Mutating a minibinder against an Actinomycetes WYL domain-containing protein

Target: PDPDLSRYTSRAISTSAYRYQARFTLHVNAETAAERITPTTAALEPIDEHSCTLRTGSNSLDELAIYVTTKGFDFQVHEPPELVEHIRTLAARLTSATDQHPPTSS

Starting binder: REELERLIRIVEEAAERVESQMALNFVADAVWAEARSIGLSEEEQRELIEGQERIKREHAERMAAREAAAAQ

Predicted complex (target, then binder):
């Protein structure tokens, strides 16, 4: 039988269950990411010693954005286009939330 | 073995209480991180994954049934 590796990939990203399928690059290797991400939530595919691909699905853009941002790794969002725009909007909102407290107290 | 059963129960109880898939996924991630931190064997980790898959499938089925009933 196939190793558990194959199964976790297929389970995590079943398209019949979710409206949106997201793809990210995380700027940590797959082994590090795997410490914090159960195979039942997302599929991780190694890229190199410093990065991996994360694929996961949800019916909610908010849930996808919250999920990836709260893992604490730097990342790039690739798909779907609706999520890219959603995260862009969220970033602007967060930036505005702290504009009274600039990074340098000058 | 007892730690494996405890960890599975945590996810199971969360699935009974939360409607949100996101909330259940956060609990599942936290339980997974704990399993790796305390050094569960590879076989126990595999059993945990299988348990989480079952729990998430059953949770999704309950939520789908609730939505179908609400649409009537």
């Amino acid at each position: 039988p196939d190793p558990d590796l194959s199964r976790y990939t297929s389970r995590a990203i079943s398209t019949s269950a979710y409206r949106y399928q997201a793809r990210f690059t995380l700027h940590v290797n797959a082994e590090t990411a795997a410490e914090r991400i159960t195979p039942t939530t997302a599929a991780l595919e190694p890229i190199d010693e410093h990065s991996c691909t994360l694929r996961t699905g949800s019916n909610s853009l908010d849930e996808l954005a919250i999920y990836v941002t709260t893992k604490g790794f730097d990342f790039q969002v690739h798909e779907p286009p609706e999520l890219v725009e959603h995260i862009r909007t969220l970033a602007a909102r967060l930036t505005s939330a702290t504009d009274q407290h600039p990074p340098t107290s000058s | 073995r007892e730690e494996l059963e405890r960890l599975i129960r945590i996810v199971e109880e969360a699935a009974e209480r939360v409607e949100s898939q996101m909330a259940l996924n956060f609990v599942a991630d936290a339980v997974w991180a704990e399993a790796r931190s305390i050094g569960l064997s590879e076989e126990e980790q595999r059993e945990l994954i299988e348990g989480q898959e079952r729990i998430k499938r059953e949770h999704a089925e309950r939520m789908a049934a609730r939505e179908a009933a609400a649409a009537q």

All structures here are computed, and the effect of each mutation is inferred from the predicted interface rather than measured.

Round 1. With R1N, F26M, I49V and Q52E, the binder is predicted to bind more tightly than the starting design. In helix 3, E52 keeps the glutamine's hydrogen bonds to target T38 and T40 and adds packing against T38, while the smaller V49 still rests on target P39. In helix 2, M26 covers target I66 and Y67 as the phenylalanine did, and binder M22 trades target I66 for S58 and Y67. Position 1 makes no lasting contact either way. No mutation can be credited alone, and all four carry forward as the running best.

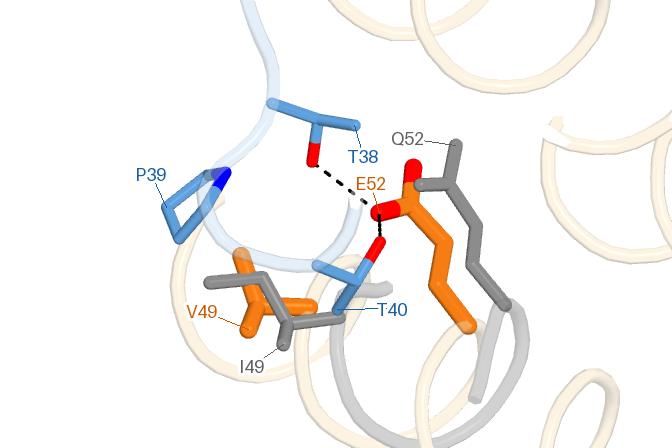
Q52E and I49V beside target T38, P39 and T40, with old side chains in gray, new ones in orange and target residues in blue. Each close-up shows one of several predicted models, with close polar atoms joined by dashes; a bond that most other predictions lack is treated as absent in the text.

Round 2. The D29N variant is predicted to perform far worse than the running best, and the model cannot place it reliably on the target. D29, in helix 2, hydrogen-bonds to target T41, Y67 and the backbone of T38, and forms a salt bridge with target K71. Asparagine is similar in size but neutral, which suggests that this polar site needs a carboxylate. D29 stays.

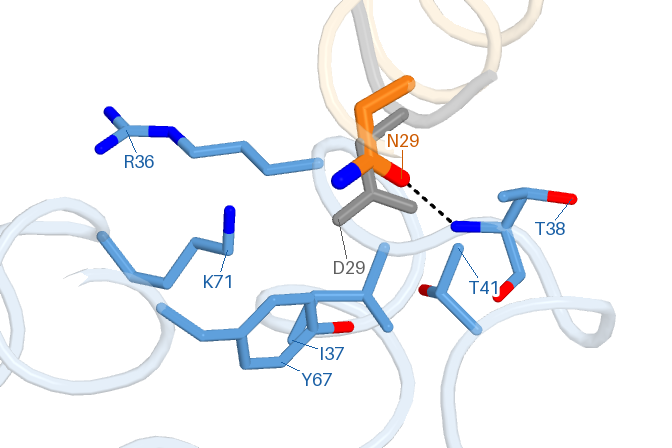
D29N with target T38, T41, Y67 and K71.

Round 3. For the binder carrying N25K, the computed association is strongly disfavored relative to the running best. N25, in helix 2, lies against target T41 and hydrogen-bonds to it through its own backbone. Lysine still touches T41 and reaches target Y18 and the G57 backbone, but the bond to T41 goes. Binder K56 also loses its bond to the target T40 backbone, and binder M22 and E52 lose some packing. The longer side chain may unsettle its neighbors, and N25 is retained.

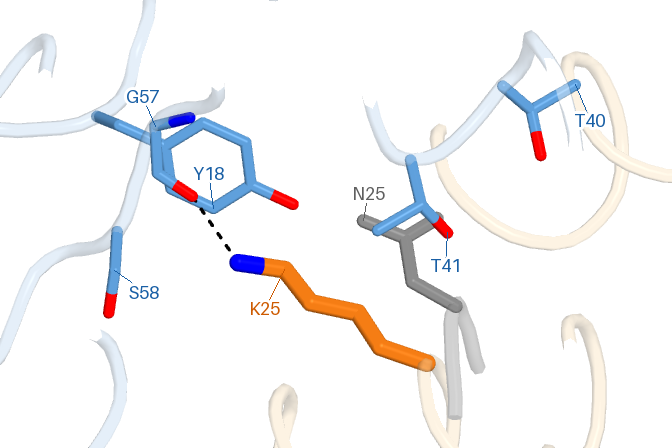
N25K with target Y18, T41 and G57.

Round 4. Together, M22R, A33D, R36A and E53N are likely very detrimental to binding, and no dependable complex is predicted. In the running best, M22 lies against target S58, E63 and Y67, R36 against target E35, and E53 against target T40, while A33 only grazes E35. Removing a positive charge near E35 while adding a negative one could be costly, but the other mutations may matter as much. None is kept.

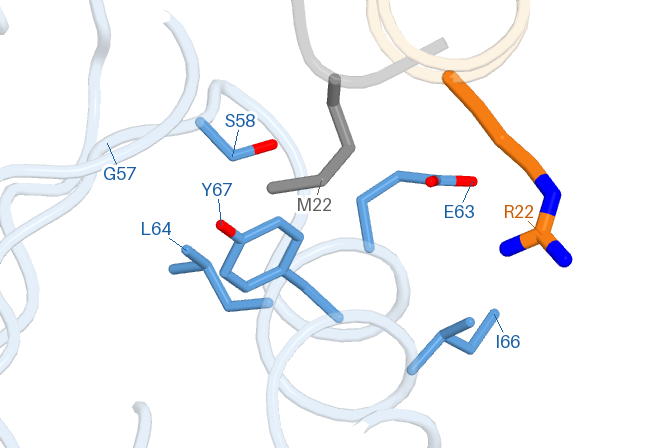
M22R with target S58, E63, I66 and Y67.

Round 5. In the model, the E52M variant looks like a much worse binder than the running best, with its placement left uncertain. Methionine has comparable length but cannot reproduce the glutamate's hydrogen bonds to target T38 and T40. These threonines seem to need a polar partner, so E52 remains.

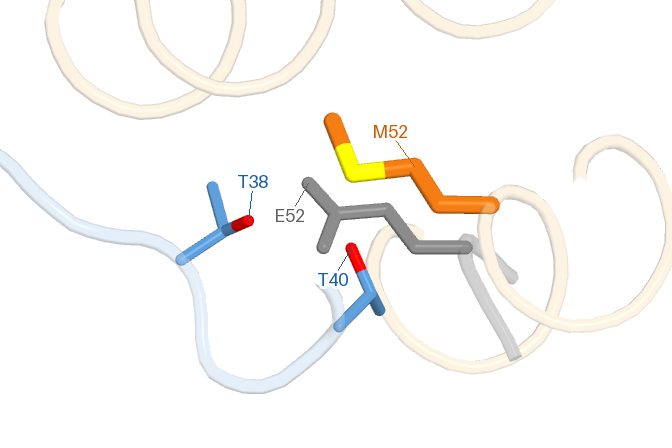
E52M with target T38 and T40.

Round 6. After D29Q, the binder is expected to hold the target far more loosely than the running best does, and again no trustworthy arrangement emerges. Glutamine gives up the charge that pairs with target K71, and its extra length probably fits poorly among target T38, T41 and Y67. The mutation is dropped.

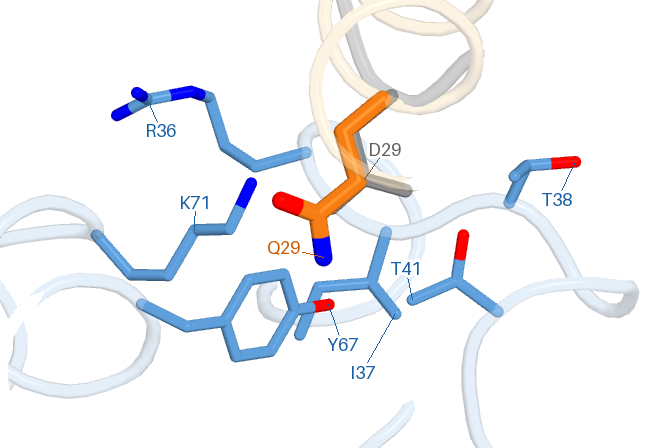
D29Q, laid onto the earlier design's pose, with target T38, T41, Y67 and K71.

Round 7. With A28K and R36L, the binder is predicted to bind far less tightly. In helix 2, A28 only brushes target T38 and T41, whereas K28 hydrogen-bonds to target T40 and, through its backbone, to T38. Binder D29 also bonds further with T38, and L36 touches target E35 as the arginine did. However, binder E52 loses hold of T38 and binder V49 leaves target P39. The lysine may compete with helix 3 for this loop, though losing the positive charge beside E35 could also contribute. Neither mutation is kept.

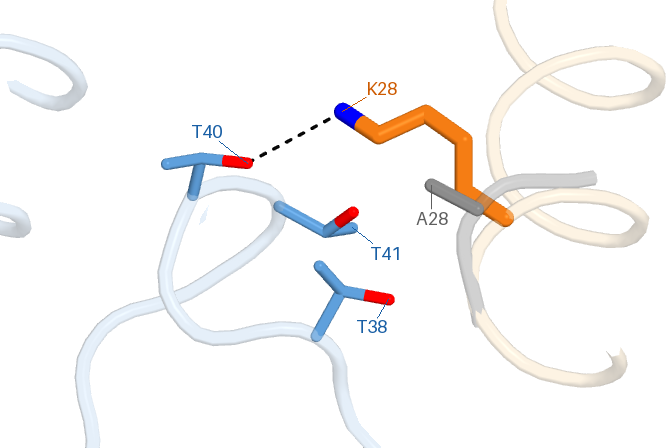
A28K with target T38, T40 and T41.

Round 8. The variant with Q21L and D29E is predicted to perform far worse than the running best and has no well-defined position on the target. Q21, in helix 2, had rested against target Y18. E29 preserves the negative charge but extends it by a methylene, possibly too far for the site around target T41, Y67 and K71. That would fit the earlier results at position 29, although Q21L prevents a clean assignment. Both are discarded.

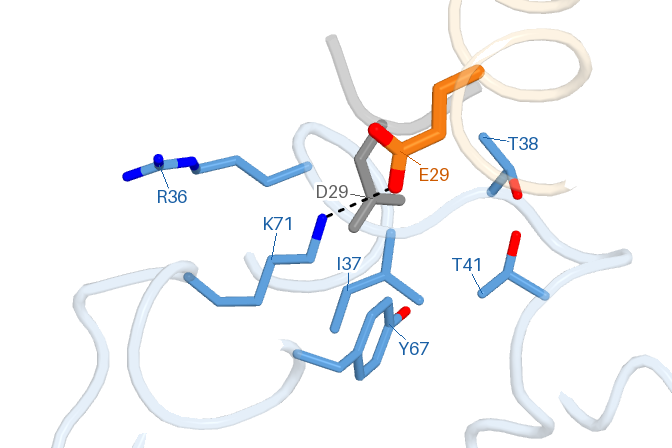
D29E with target T38, T41, Y67 and K71.

Round 9. For the binder carrying V49T, E53L, K56M and R57K, all in helix 3, the modelled association is disfavored relative to the running best. T49 and L53 preserve packing on target P39 and T40, respectively, and position 57 loses only a marginal contact with target S10. The clearest change is at 56: lysine hydrogen-bonds to target T40, its backbone and T41, while methionine merely lies against these threonines. That is a plausible cause, though not an isolated one, and the set is dropped.

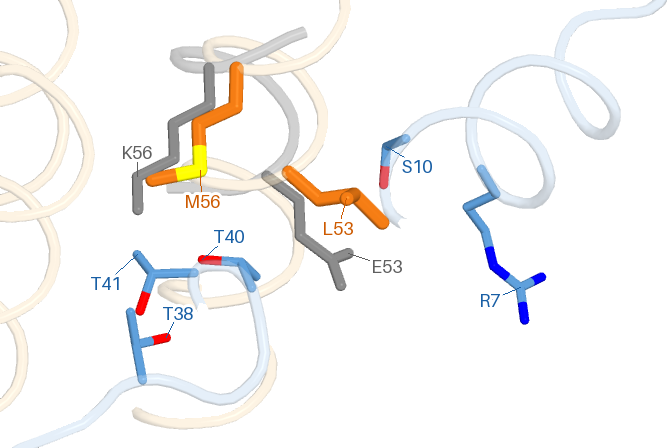
K56M and E53L with target S10, T40 and T41.

Round 10. V49A is likely detrimental to predicted binding relative to the running best. Valine sits against the ring of target P39, whereas alanine hardly reaches P39 or T40. Binder M22 also loses contact with target S58. The proline appears to need more nonpolar surface than a methyl group offers, so V49 stays.

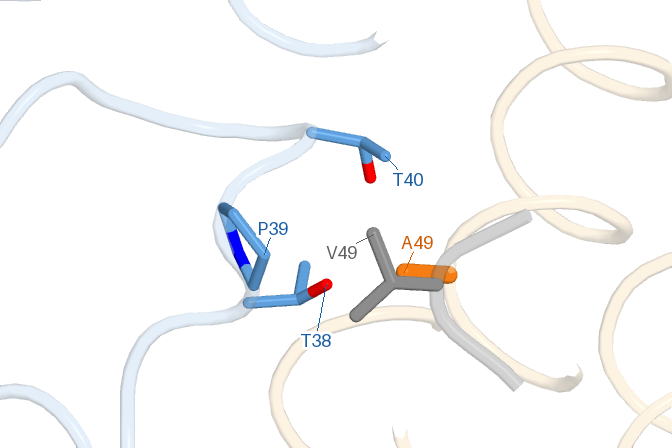
V49A with target P39 and T40.

Round 11. The K56Q variant looks, by prediction, like a worse binder than the running best. Glutamine keeps a hydrogen bond to target T40 but loses those to the T40 backbone and T41, along with the packing. Binder M22 and M26 also lose contact with target S58 and Y67, respectively. A shorter, neutral amide seems only a partial substitute for lysine's ammonium group, and K56 is retained.

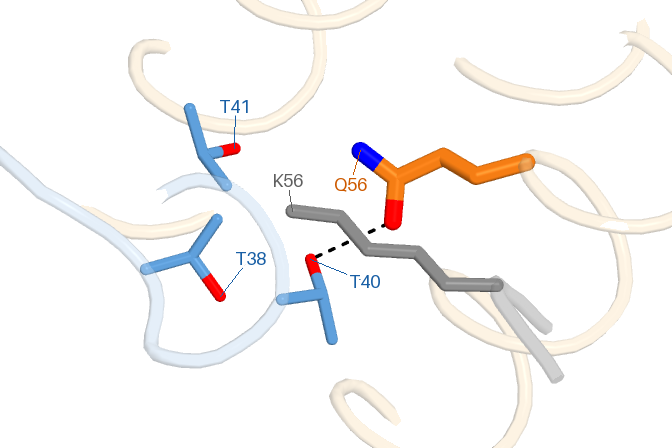
K56Q with target T38, T40 and T41.

Round 12. After E19S, the binder is expected to hold the target about as tightly as the running best does. Neither side chain at this loop position has a lasting target contact. Binder M26 loses its packing on target Y67 without an evident cost. The running best keeps E19.

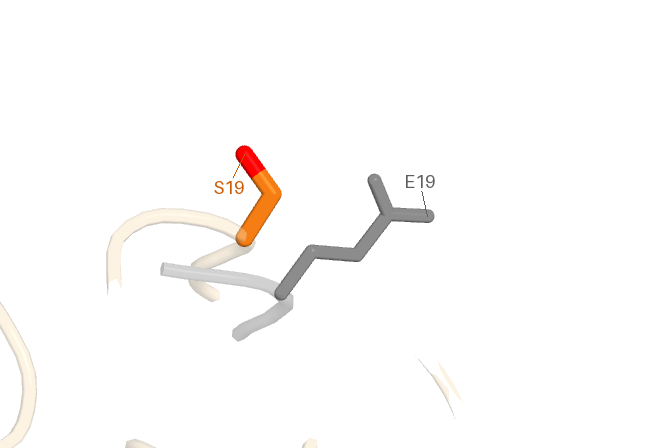
E19S, with no target residue close enough to be drawn.

Round 13. With A33S, the binder is predicted to bind the target more tightly. In helix 2, alanine only skims target E35, while serine hydrogen-bonds to its backbone. The small hydroxyl probably helps by supplying a polar partner with little added bulk, even though binder M22 loses contact with target S58. A33S joins the running best.

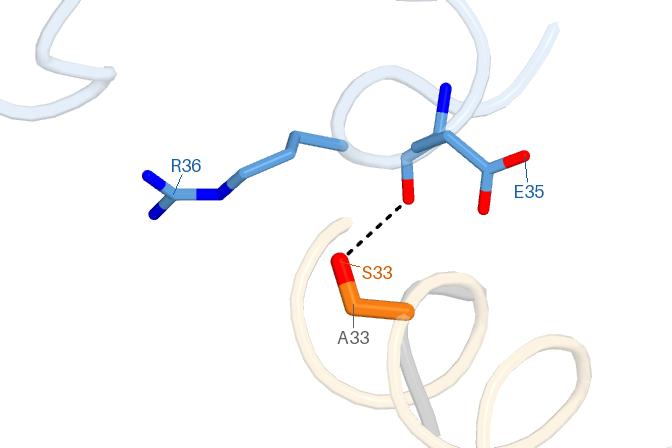
A33S with target E35 and R36.

Round 14. The V49S variant is predicted to perform far worse than the running best. Like alanine, serine makes only glancing contact with target P39 and T40. Being both small and polar probably makes it a poor replacement for valine against the proline ring. V49 remains.

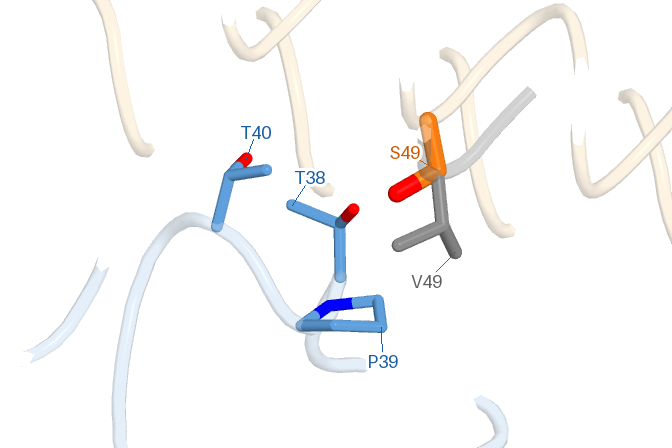
V49S with target P39 and T40.

Round 15. For the binder carrying S20E and K56R, the computed association is strongly disfavored, and the model settles on no reliable complex. S20, in a binder loop, hydrogen-bonds to target E63, so glutamate would bring like charges together. Arginine keeps the charge at 56, but its broad tip may not fit where lysine meets target T40 and T41. Either could be responsible, and neither is kept.

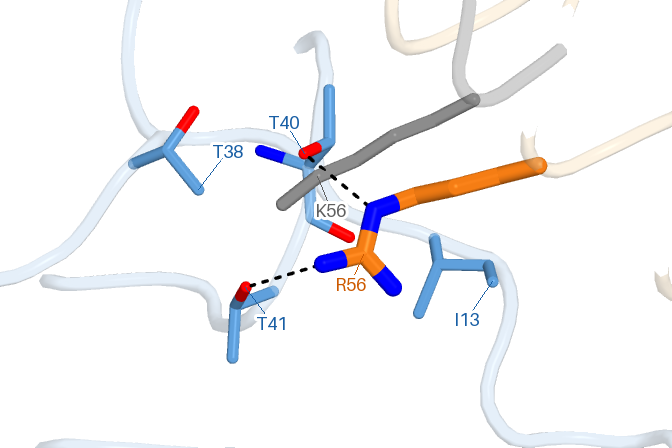
K56R with target I13, T40 and T41.

Round 16. V31A and S37R together are likely beneficial for predicted binding relative to the running best. Both lie in helix 2, and neither position has a persistent target contact before or after, so the contacts do not explain the gain. Both carry forward.

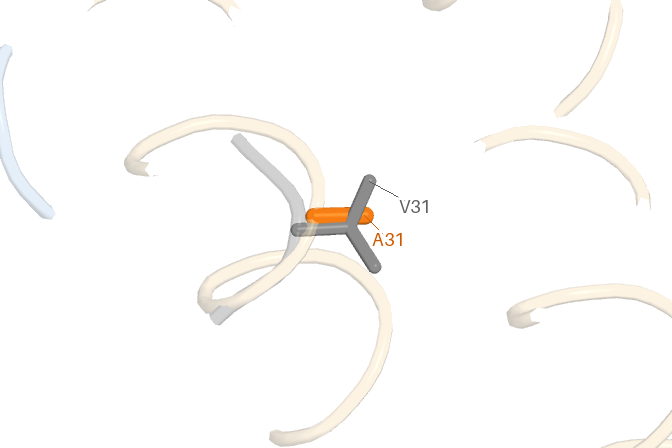
V31A, with no target residue close enough to be drawn.

Round 17. The variant with Q21N, M22F, V49T and E53L looks like a worse binder than the running best in the model. F22 keeps the methionine's contacts with target E63 and Y67 and adds I66, and binder R36 gains contact with target A34. T49 and L53 still meet target P39 and T40. However, the shorter N21 scarcely reaches target Y18, and binder S20 loses its hydrogen bond to E63. These losses may outweigh the new packing, although V49T and E53L, shared with round 9, could also be at fault. All four are dropped.

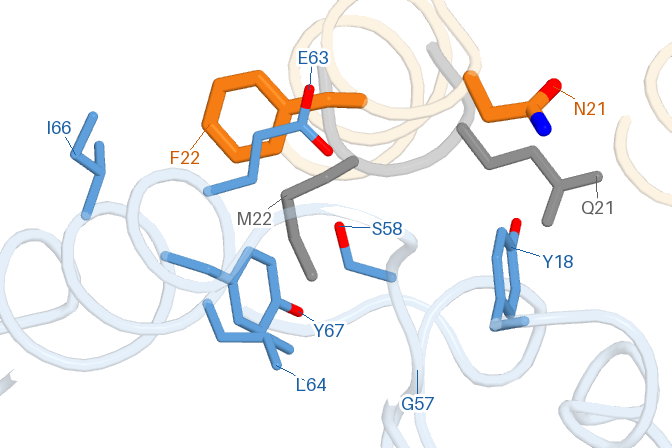
M22F and Q21N with target Y18, E63, I66 and Y67.

Round 18. After E52Q and K56Y, the binder is expected to hold the target far more loosely than the running best does. Q52 retains the glutamate's contacts with target T38 and T40, while Y56 lies against T40 with none of the lysine's hydrogen bonds. New packing of binder Q21, M22 and N25 on target S58, I66 and Y67, respectively, does not compensate. K56Y is the likelier cause, though it is not isolated, and neither mutation is kept.

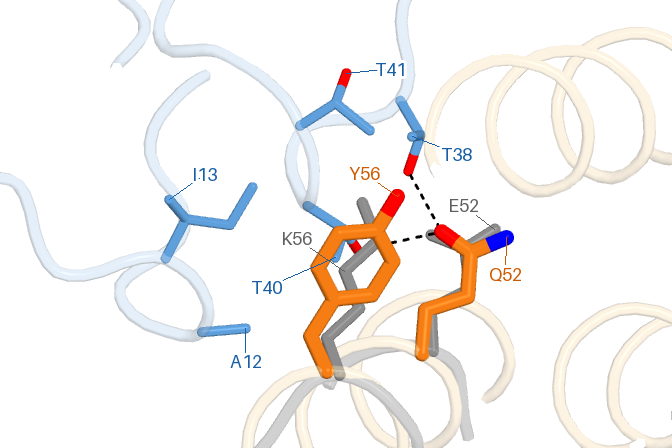
K56Y and E52Q with target T38, T40 and T41.

Round 19. With K56H, the binder is predicted to bind far less tightly. Histidine hardly contacts target T40 and T41, and all the lysine's hydrogen bonds disappear. Its short, rigid ring probably cannot reach the same partners, so K56 stays.

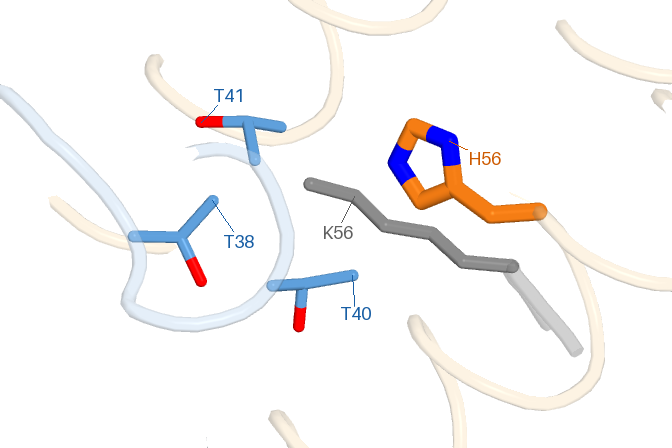
K56H with target T38, T40 and T41.

The overall best is the round 16 design, which carries R1N, F26M, V31A, A33S, S37R, I49V and Q52E. It is predicted to bind far better than the starting design, with a confidently modelled interface.

Final binder: NEELERLIRIVEEAAERVESQMALNMVADAAWSEARRIGLSEEEQRELVEGEERIKREHAERMAAREAAAAQ

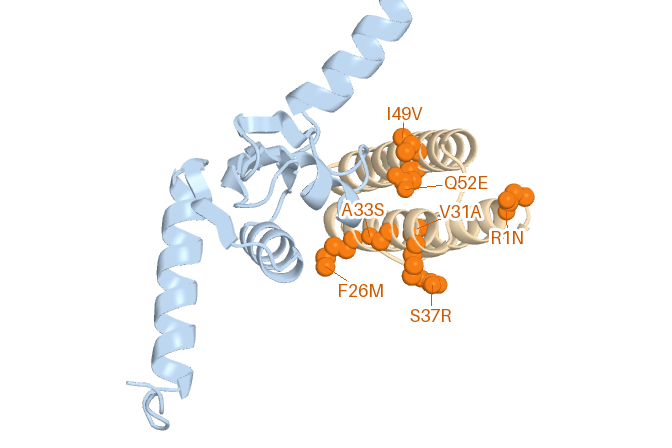
The final complex, with the target in pale blue, the binder in pale orange and side chains that differ from the start as orange spheres.

The predictions favor a binder that closely matches the target's T38 to T41 loop and the neighboring Y67 and K71. Binder position 29 wants aspartate, short and negative, to link these regions. Position 56 wants lysine's long reach and ammonium tip for target T40 and T41. Position 52 wants a hydrogen-bonding partner for target T38 and T40, glutamate in the best design. Position 49 favors a branched nonpolar side chain such as valine against target P39, and position 33 favors serine beside the target E35 backbone.

Around this core, the best design places binder S20 at target E63, Q21 on target Y18, M22 and M26 on target Y67, W32 over target T38 and P39, and R36 in a salt bridge with target E35. None of these is tested alone, so their requirements are less certain. The predictions argue against neutral amides at binder position 29, methionine at 52, small side chains at 49, lysine at 25 and replacing K56. Extra contacts are no assurance of a better design, particularly when they come at the expense of existing hydrogen bonds to the target's threonine-rich loop.